# A nanobody against a 3-hydroxyacyl-CoA dehydrogenase C-terminal domain-containing protein

The starting design is a nanobody that rests all three binding loops (CDRs), and some framework, on a largely hydrophobic face of its target, a 3-hydroxyacyl-CoA dehydrogenase C-terminal domain-containing protein. All structures and outcomes here are computed, with nothing measured in a laboratory.

Target sequence: MLPEFGVHPFEARKECTGFIFNRIWAAIKRESLAVVAEGVARPEDVDGMFKSNLGVPAGPFQMMDAVGLDVVLDIENHYADEFPHLPRHVRELLQSYVDAGKLGVKSGEGFYSYRSGA

Starting design: QVQLQESGGGLVQPGGSLRLSCAASGFSFFFYQDNWVRQAPGEGREWVSSINEFIGFIYYADSVKGRFTIARDNVKNTLYLLMDSLKSDDTAVYYCARIDFVRDSPDGLKISWGQGTQVTVSS

Here is the predicted structure of the unmutated complex.
């Protein structure tokens, strides 16, 4: 079958996929946070669309809660030091959660609640 | 269901080193985050290090940064914490914890905990 044999740069695409998340993921997180900070949607709405439309097991807010919102905020602050044009309202949203002690899974609450467990 | 078992704890002098291991068995989804969490007597839990290879994430708490190294051996399905320059403040029970991202779960994730291994840094 000739079309599938030589048409695709098979190995290059797989390697890119395995290493794609450094900058792309940071952009996805930032835009997801912006949607929530601007009042366009709730975290569960964004995560639901990711799971439904992309078939992934978790959306960006679930993953940020697993990482920890204090850690996510630290990462965003580092980016803002290098790229001053990045929007402030994203870090302000994160800061409000961190100031309230809502750090994600490790604190029992973040964008979601983990206290009930069941 | 994944089952996690820590090992490698013990008594060590200040400035010493230890390697903790967390062997995973059973089934887990390929999309997960592994974590080391410690708890000293009378204190809350401290999340000291995390690794998620699917998003290229490695984290160290400020209290251990530069002294501890998290690593995985995917062939052995084993998580490691290499601890150097140990201090008395590092004395704690160390747990491994895996966050599995589960598409159809109400919370979208499931946490599995090991039983813990004691690390004591004392002269």
């Amino acid at each position: 079958m000739l079309p599938e044999f030589g048409v695709h740069p098979f190995e290059a695409r797989k390697e890119c996929t395995g290493f794609i998340f450094n900058r792309i993921w940071a952009a996805i997180k930032r835009e997801s946070l912006a949607v929530v900070a601007e009042g366009v949607a709730r975290p569960e709405d964004v995560d639901g669309m990711f799971k439904s439309n992309l078939g992934v097991p978790a959306g960006p807010f679930q993953m940020m809660d697993a990482v920890g919102l204090d850690v996510v905020l630290d990462i965003e602050n580092h980016y803002a030091d290098e790229f001053p044009h990045l929007p402030r309202h994203v870090r302000e949203l994160l800061q409000s959660y961190v100031d309230a002690g809502k750090l994600g899974v490790k604190s029992g609450e973040g964008f979601y609640s983990y206290r009930s467990g069941a | 269901q994944v089952q996690l078992q820590e090992s490698g704890g013990g008594l060590v002098q200040p400035g010493g080193s230890l390697r903790l291991s967390c062997a995973a068995s059973g089934f887990s989804f390929f999309f997960y985050q592994d974590n080391w969490v410690r708890q000293a007597p009378g204190e809350g839990r401290e999340w000291v290090s995390s690794i998620n290879e699917f998003i290229g994430f490695i984290y160290y708490a400020d209290s251990v940064k530069g002294r501890f190294t998290i690593a995985r051996d995917n062939v052995k399905n084993t998580l490691y914490l290499l601890m150097d320059s140990l201090k008395s403040d590092d004395t704690a029970v160390y747990y491994c914890a895996r966050i599995d991202f589960v598409r159809d779960s109400p919370d979208g994730l499931k946490i599995s905990w090991g039983q813990g291994t004691q690390v004591t840094v004392s002269s």

Residues are numbered sequentially along each chain, not by an antibody scheme. Binder Phe31, Gln33, Ile99 and Phe101 gather around target Pro57, Met63 and Ala66. CDR2 meets target Trp25, Val67 and Val71, while CDR3 extends to target Lys51, Val105 and Tyr114.

Every mutation is in the binder, and each mutant is compared with the parent sequence, the best design so far.

## CDR2 and the central patch

True or false: Ile55→Asp/Tyr59→Gly would favor binding.

Result: False; it is predicted to disfavor binding. In the parent, Ile55 lies against target Trp25 and Tyr59 against target Val71. The mutant cannot be placed reliably, but adding a charge and removing a ring probably suits these nonpolar partners poorly.

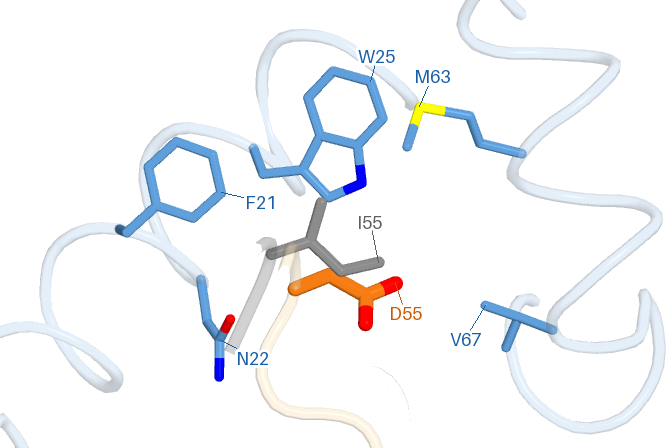
Ile55→Asp near target Phe21 and Trp25, with the old side chain gray, the new one orange and target residues blue. Dashes in these pictures mark polar contacts in a single prediction; some don't hold up in repeat predictions, and the text doesn't count them.

Is Phe57→Tyr/Asp107→Asn a neutral change for binding?

Result: Yes, it is predicted to be about neutral, and the parent stays. Binder Phe57 covers target Val67 and Val71, while Asp107 only grazes target Gln62 and Ser113. The mutant's pose is too uncertain to show what the replacements do.

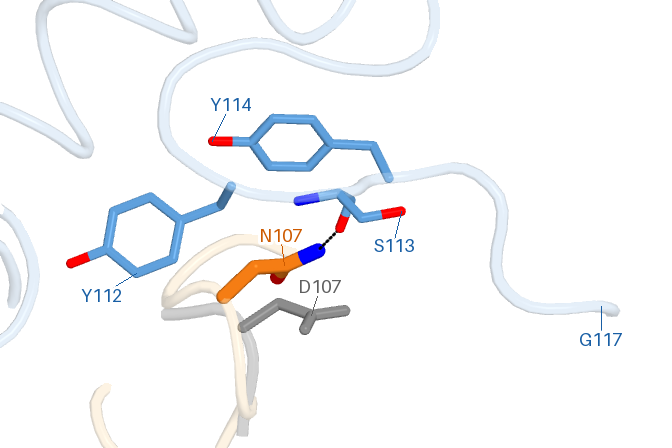
Asp107→Asn beside target Tyr112, Ser113 and Tyr114.

With Gln33→Met/Phe101→Trp, would the binder hold the target more firmly?

Result: No, less firmly, by prediction. Binder Gln33 hydrogen-bonds to the backbone of target Ala66, and Phe101 rests on target Ala58, Met63 and Ala66. No dependable pose emerges, though methionine cannot donate that bond and tryptophan may be too bulky.

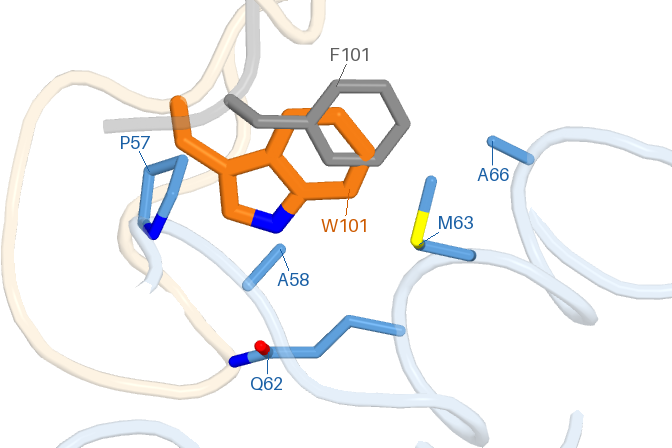
Phe101→Trp laid onto the parent's pose, near target Ala58, Met63 and Ala66.

Does Arg103→Tyr sacrifice binding strength?

Result: Yes, predicted strength falls. Binder Arg103 hydrogen-bonds to the backbone of target Lys51 and leans on target Pro57. The mutant's placement is uncertain, but this lone change suggests that a rigid ring cannot replace arginine's long, flexible hydrogen-bond donor.

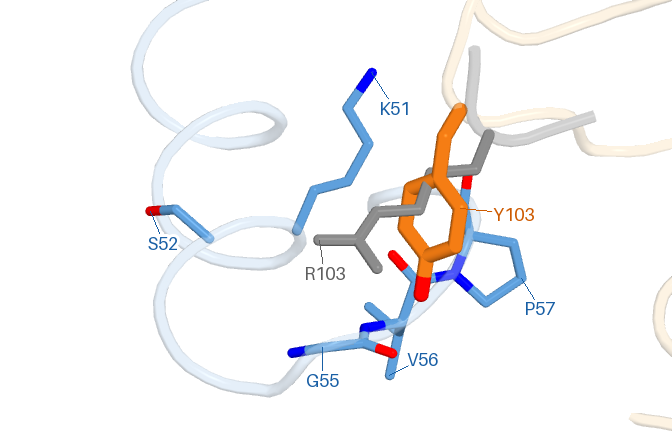
Arg103→Tyr near target Lys51, Val56 and Pro57.

Is Phe54→Trp/Phe101→Ile worth pursuing for binding?

Result: Not for binding, which is predicted to be about unchanged, so the parent stays. The pose shifts: where Phe54 skimmed target Phe21, Trp54 covers target Pro57 and Met63, while Ile101 leaves the old ring's patch for target Pro57. Binder Phe30 and Leu109 gain contacts, but Arg103 loses its hydrogen bond, so gains and losses may cancel.

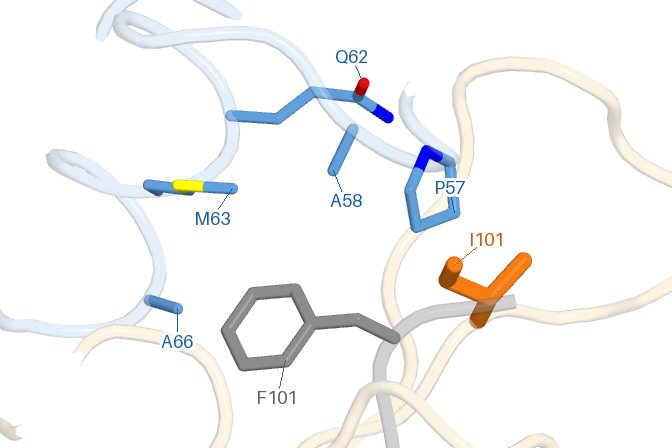
Phe101→Ile near target Pro57, Ala58, Met63 and Ala66.

True or false: relative to the parent sequence, Ile55→Gln would favor binding.

Result: False; weaker binding is expected. The mutant has no trustworthy pose, but a polar amide is plausibly a poorer partner than isoleucine for the ring of target Trp25.

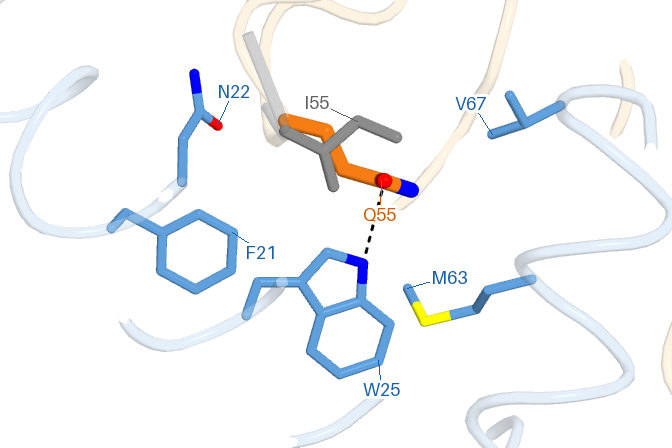
Ile55→Gln beside target Phe21, Asn22 and Trp25.

## The interface edges and CDR3

Is Gly56→Tyr/Asp107→Asn neutral as far as binding goes?

Result: No, it brings a large predicted benefit and becomes the parent sequence. Gly56 hardly reached target Asn22, whereas Tyr56 lies across target Thr17, Gly18 and Phe21. Asn107 turns a marginal contact into packing against target Tyr112 and Tyr114, plus a hydrogen bond to the target's Ser113 backbone. Asn107 gave no gain alongside Tyr57, which hints that Tyr56 matters, but neither mutation is tested alone.

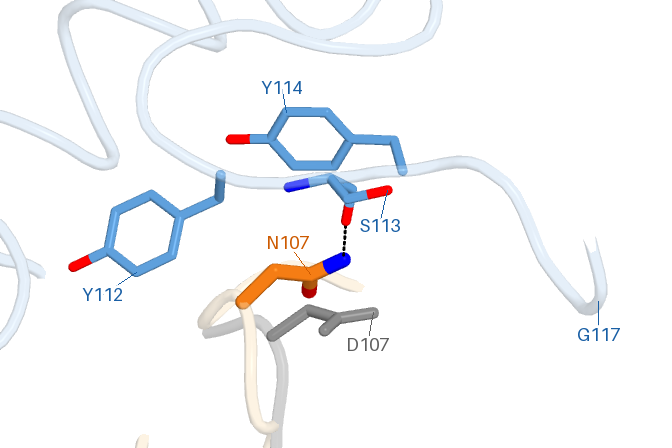
Asp107→Asn with target Tyr112, Ser113 and Tyr114.

Would Phe31→Ile/Leu109→Ile give the binder a firmer hold?

Result: Yes, the predicted hold is firmer, and both mutations are carried forward. Ile31 keeps phenylalanine's contacts with target Pro57 and Met63. Ile109 retains target Tyr114 and adds target Val105, so its different branching may fit better, although the credit belongs to the pair.

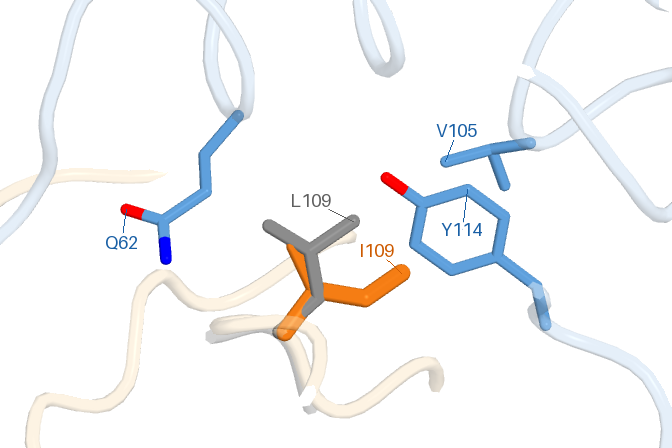
Leu109→Ile near target Gln62, Val105 and Tyr114.

Does Arg103→Lys/Gly108→Tyr give up binding strength?

Result: Yes, computed strength drops. In this parent, Arg103 hydrogen-bonds to the backbones of target Lys51 and Val56. Lysine makes no lasting contact, suggesting that positive charge alone is insufficient. Tyr108, like glycine, only brushes target Gln62, and binder Asn107 loses its hold on target Ser113 and Tyr114.

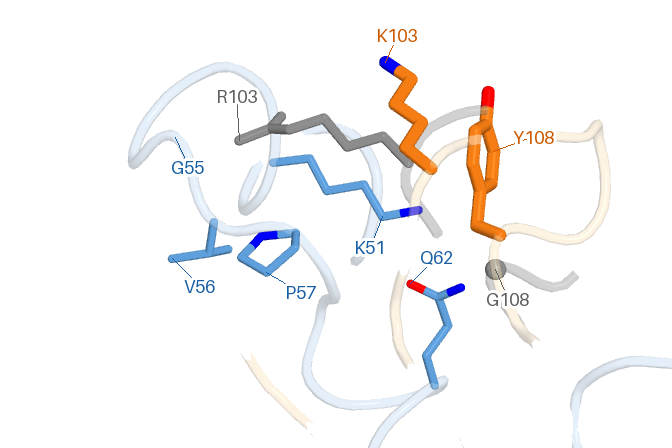
Arg103→Lys/Gly108→Tyr near target Lys51, Val56 and Gln62.

Is the Ile111→Leu mutant worth pursuing?

Result: Yes, it is predicted to bind better and becomes the parent sequence. Both side chains make only glancing contact with target Val105, so the contacts do not explain the gain.

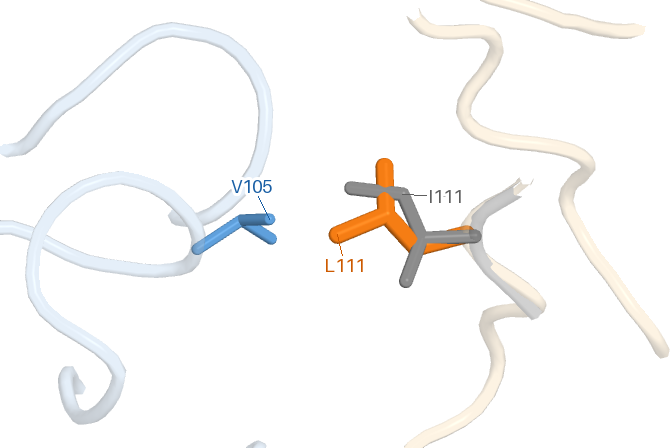
Ile111→Leu beside target Val105.

## The loops facing the target's helices

True or false: Asn52→Leu/Ile55→Pro would favor binding.

Result: False; it is predicted to disfavor binding strongly. Binder position 52 scarcely meets target Met63 either way, while Pro55 keeps target Phe21 and Trp25 and adds Met63. Nearby, binder Phe54 moves from target Met63 to Phe21, and binder Tyr56 loses Phe21 while its backbone gains a hydrogen bond to target Asn22. Proline's constrained backbone may be reshaping the loop.

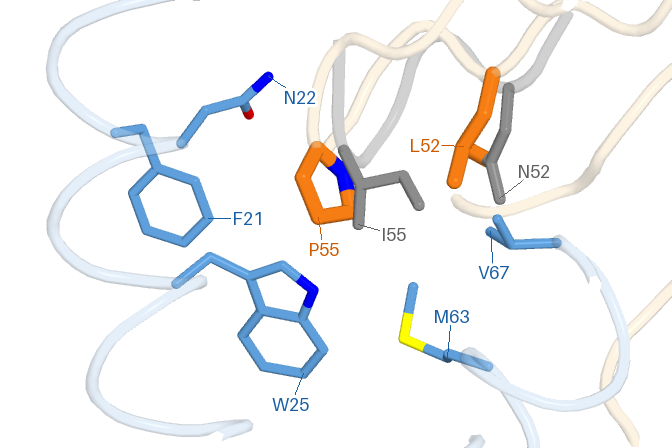
Asn52→Leu/Ile55→Pro near target Phe21, Trp25 and Met63.

Is Tyr59→Thr/Phe101→Lys a neutral change?

Result: No, it is highly detrimental to predicted binding. It removes one ring from target Val71 and another from target Ala58, Gln62, Met63 and Ala66. Without a reliable pose, lost packing and a charge on a mostly nonpolar patch are only likely explanations.

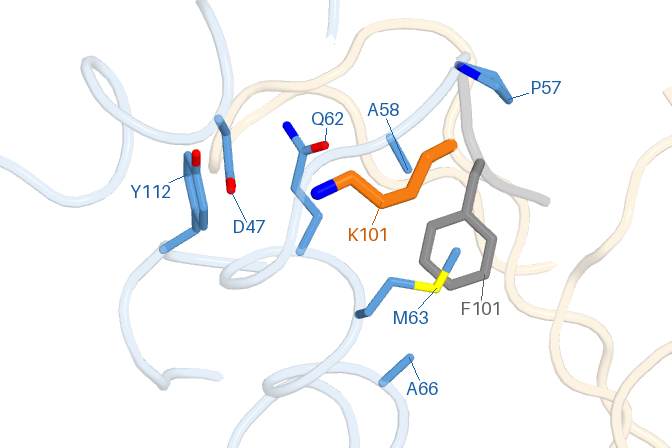
Phe101→Lys laid onto the parent's pose, near target Ala58, Gln62, Met63 and Ala66.

With Phe54→Met/Tyr56→Ser, would the binder grip more firmly?

Result: No, the modelled grip is weaker. Phe54 rested on target Met63, but Met54 merely skims target Phe21. Ser56 makes only faint contact with the target helix that tyrosine covered. Both changes give up aromatic packing, so either could be responsible.

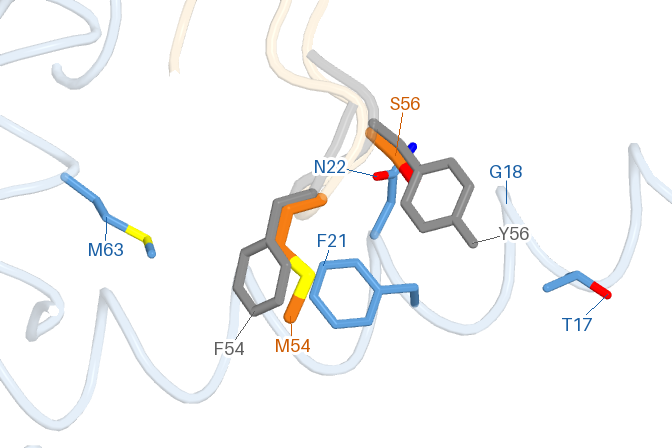
Phe54→Met/Tyr56→Ser near target Thr17, Gly18, Phe21 and Met63.

## CDR1 and its neighbors

Does Gln33→Asn/Asn107→Gly sacrifice binding strength?

Result: Yes, it costs predicted strength. Asn33 preserves the bond and packing at target Ala66, but Gly107 loses the bond to target Ser113 and most contact with the flanking tyrosines, making it the likelier cause. Binder Phe54 also releases target Met63 and Arg103 releases target Val56, while the binder's Gly108 backbone gains a bond to target Gln62.

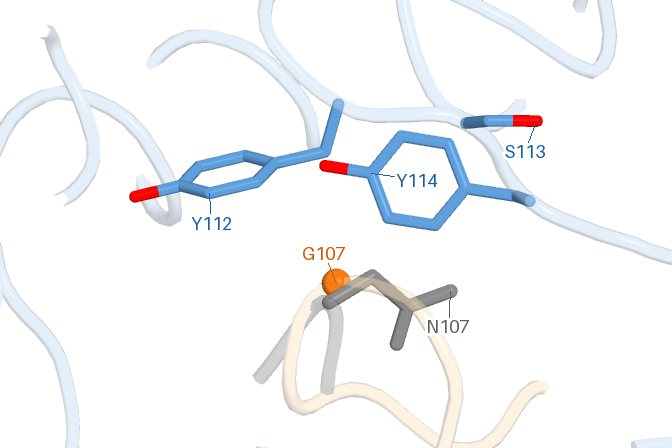
Asn107→Gly beside target Tyr112, Ser113 and Tyr114.

Is Ile31→Phe/Ile99→Glu worth taking further?

Result: No, it is predicted to bind far worse. Ile31 touches only target Pro57 in this parent; Phe31 adds target Ala58 and Met63, and binder Ile109 gains target Ala66. Glu99 sits where isoleucine did, against target Ala66 and Val105. Burying a carboxylate there is probably costly, though the return to Phe31 may contribute.

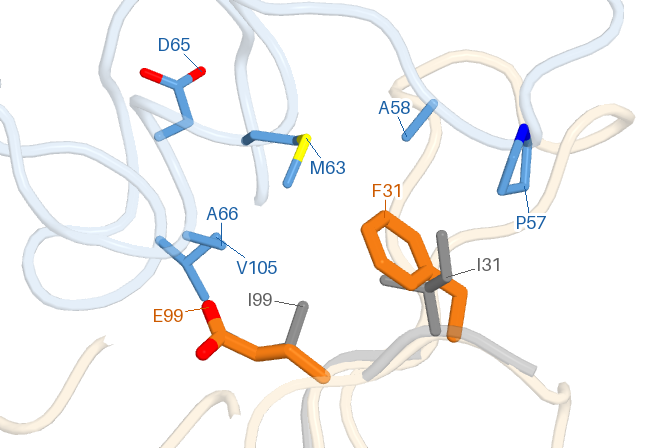
Ile31→Phe/Ile99→Glu near target Pro57, Met63, Ala66 and Val105.

True or false: Ile31→Met/Asn52→Trp would improve on the parent's binding.

Result: False; predicted binding weakens. Met31 adds target Met63 to its Pro57 contact, and Trp52 reaches target Met63, Ala66 and Val67, where asparagine made little contact. The binder's Ile55 backbone gains a bond to target Asn22, but binder Phe101 trades target Ala66 for Pro57. The extra bulk may crowd the center.

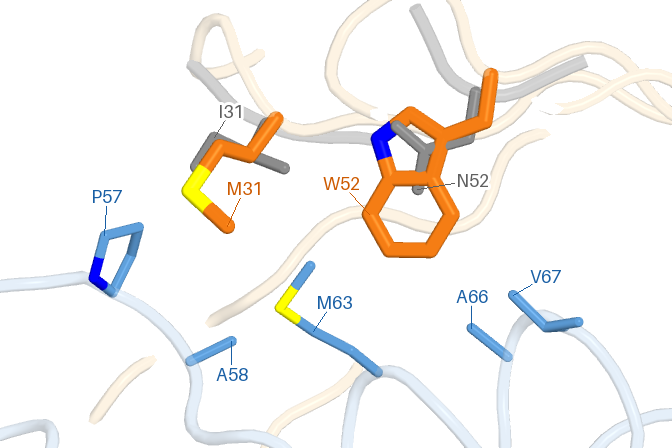
Ile31→Met/Asn52→Trp near target Pro57, Met63, Ala66 and Val67.

Is Gln33→Tyr/Phe101→Tyr neutral for binding?

Result: No, the predicted loss is large. Both parent residues meet target Ala66, with Gln33 bonding to its backbone. The mutant cannot be positioned with confidence, but this spot may lack room for another ring and an added hydroxyl.

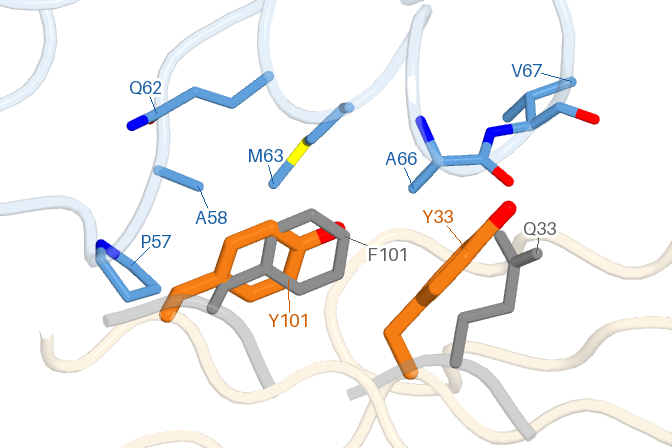
Gln33→Tyr/Phe101→Tyr laid onto the parent's pose, near target Gln62, Met63 and Ala66.

## The whole interface

The best design carries Phe31→Ile/Gly56→Tyr/Asp107→Asn/Leu109→Ile/Ile111→Leu. It is predicted to bind far better than the start, with a confidently modelled interface.

Final design: QVQLQESGGGLVQPGGSLRLSCAASGFSFFIYQDNWVRQAPGEGREWVSSINEFIYFIYYADSVKGRFTIARDNVKNTLYLLMDSLKSDDTAVYYCARIDFVRDSPNGIKLSWGQGTQVTVSS

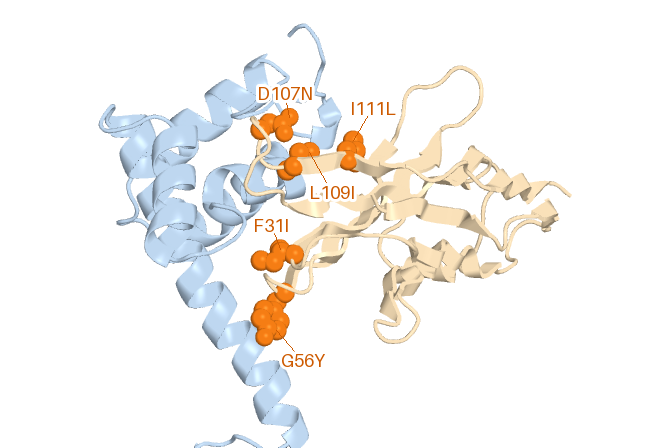
The final complex, with the target pale blue, the binder pale orange and side chains that differ from the start as orange spheres.

At the center, the predictions favor hydrophobic Ile31, Ile99 and Phe101 around target Pro57, Met63 and Ala66, with the amide of binder Gln33 bonding to the target backbone. In CDR2, they favor nonpolar Ile55 on target Phe21 and Trp25, surrounded by aromatic rings at binder positions 54, 56, 57 and 59.

Toward the edges, they favor Arg103 and Asn107 as hydrogen-bond partners for the target backbone, Ile109 between target Val105 and Tyr114, and Leu111 for reasons unclear. Binder Trp47, never varied, covers target Val105 and Lys106.

The predictions disfavor polar residues or proline at binder position 55, charges at 99 or 101, added bulk at 33, 52 or 101, and replacing Arg103. Most of those cautions come from paired mutations; only Ile55→Gln and Arg103→Tyr are isolated.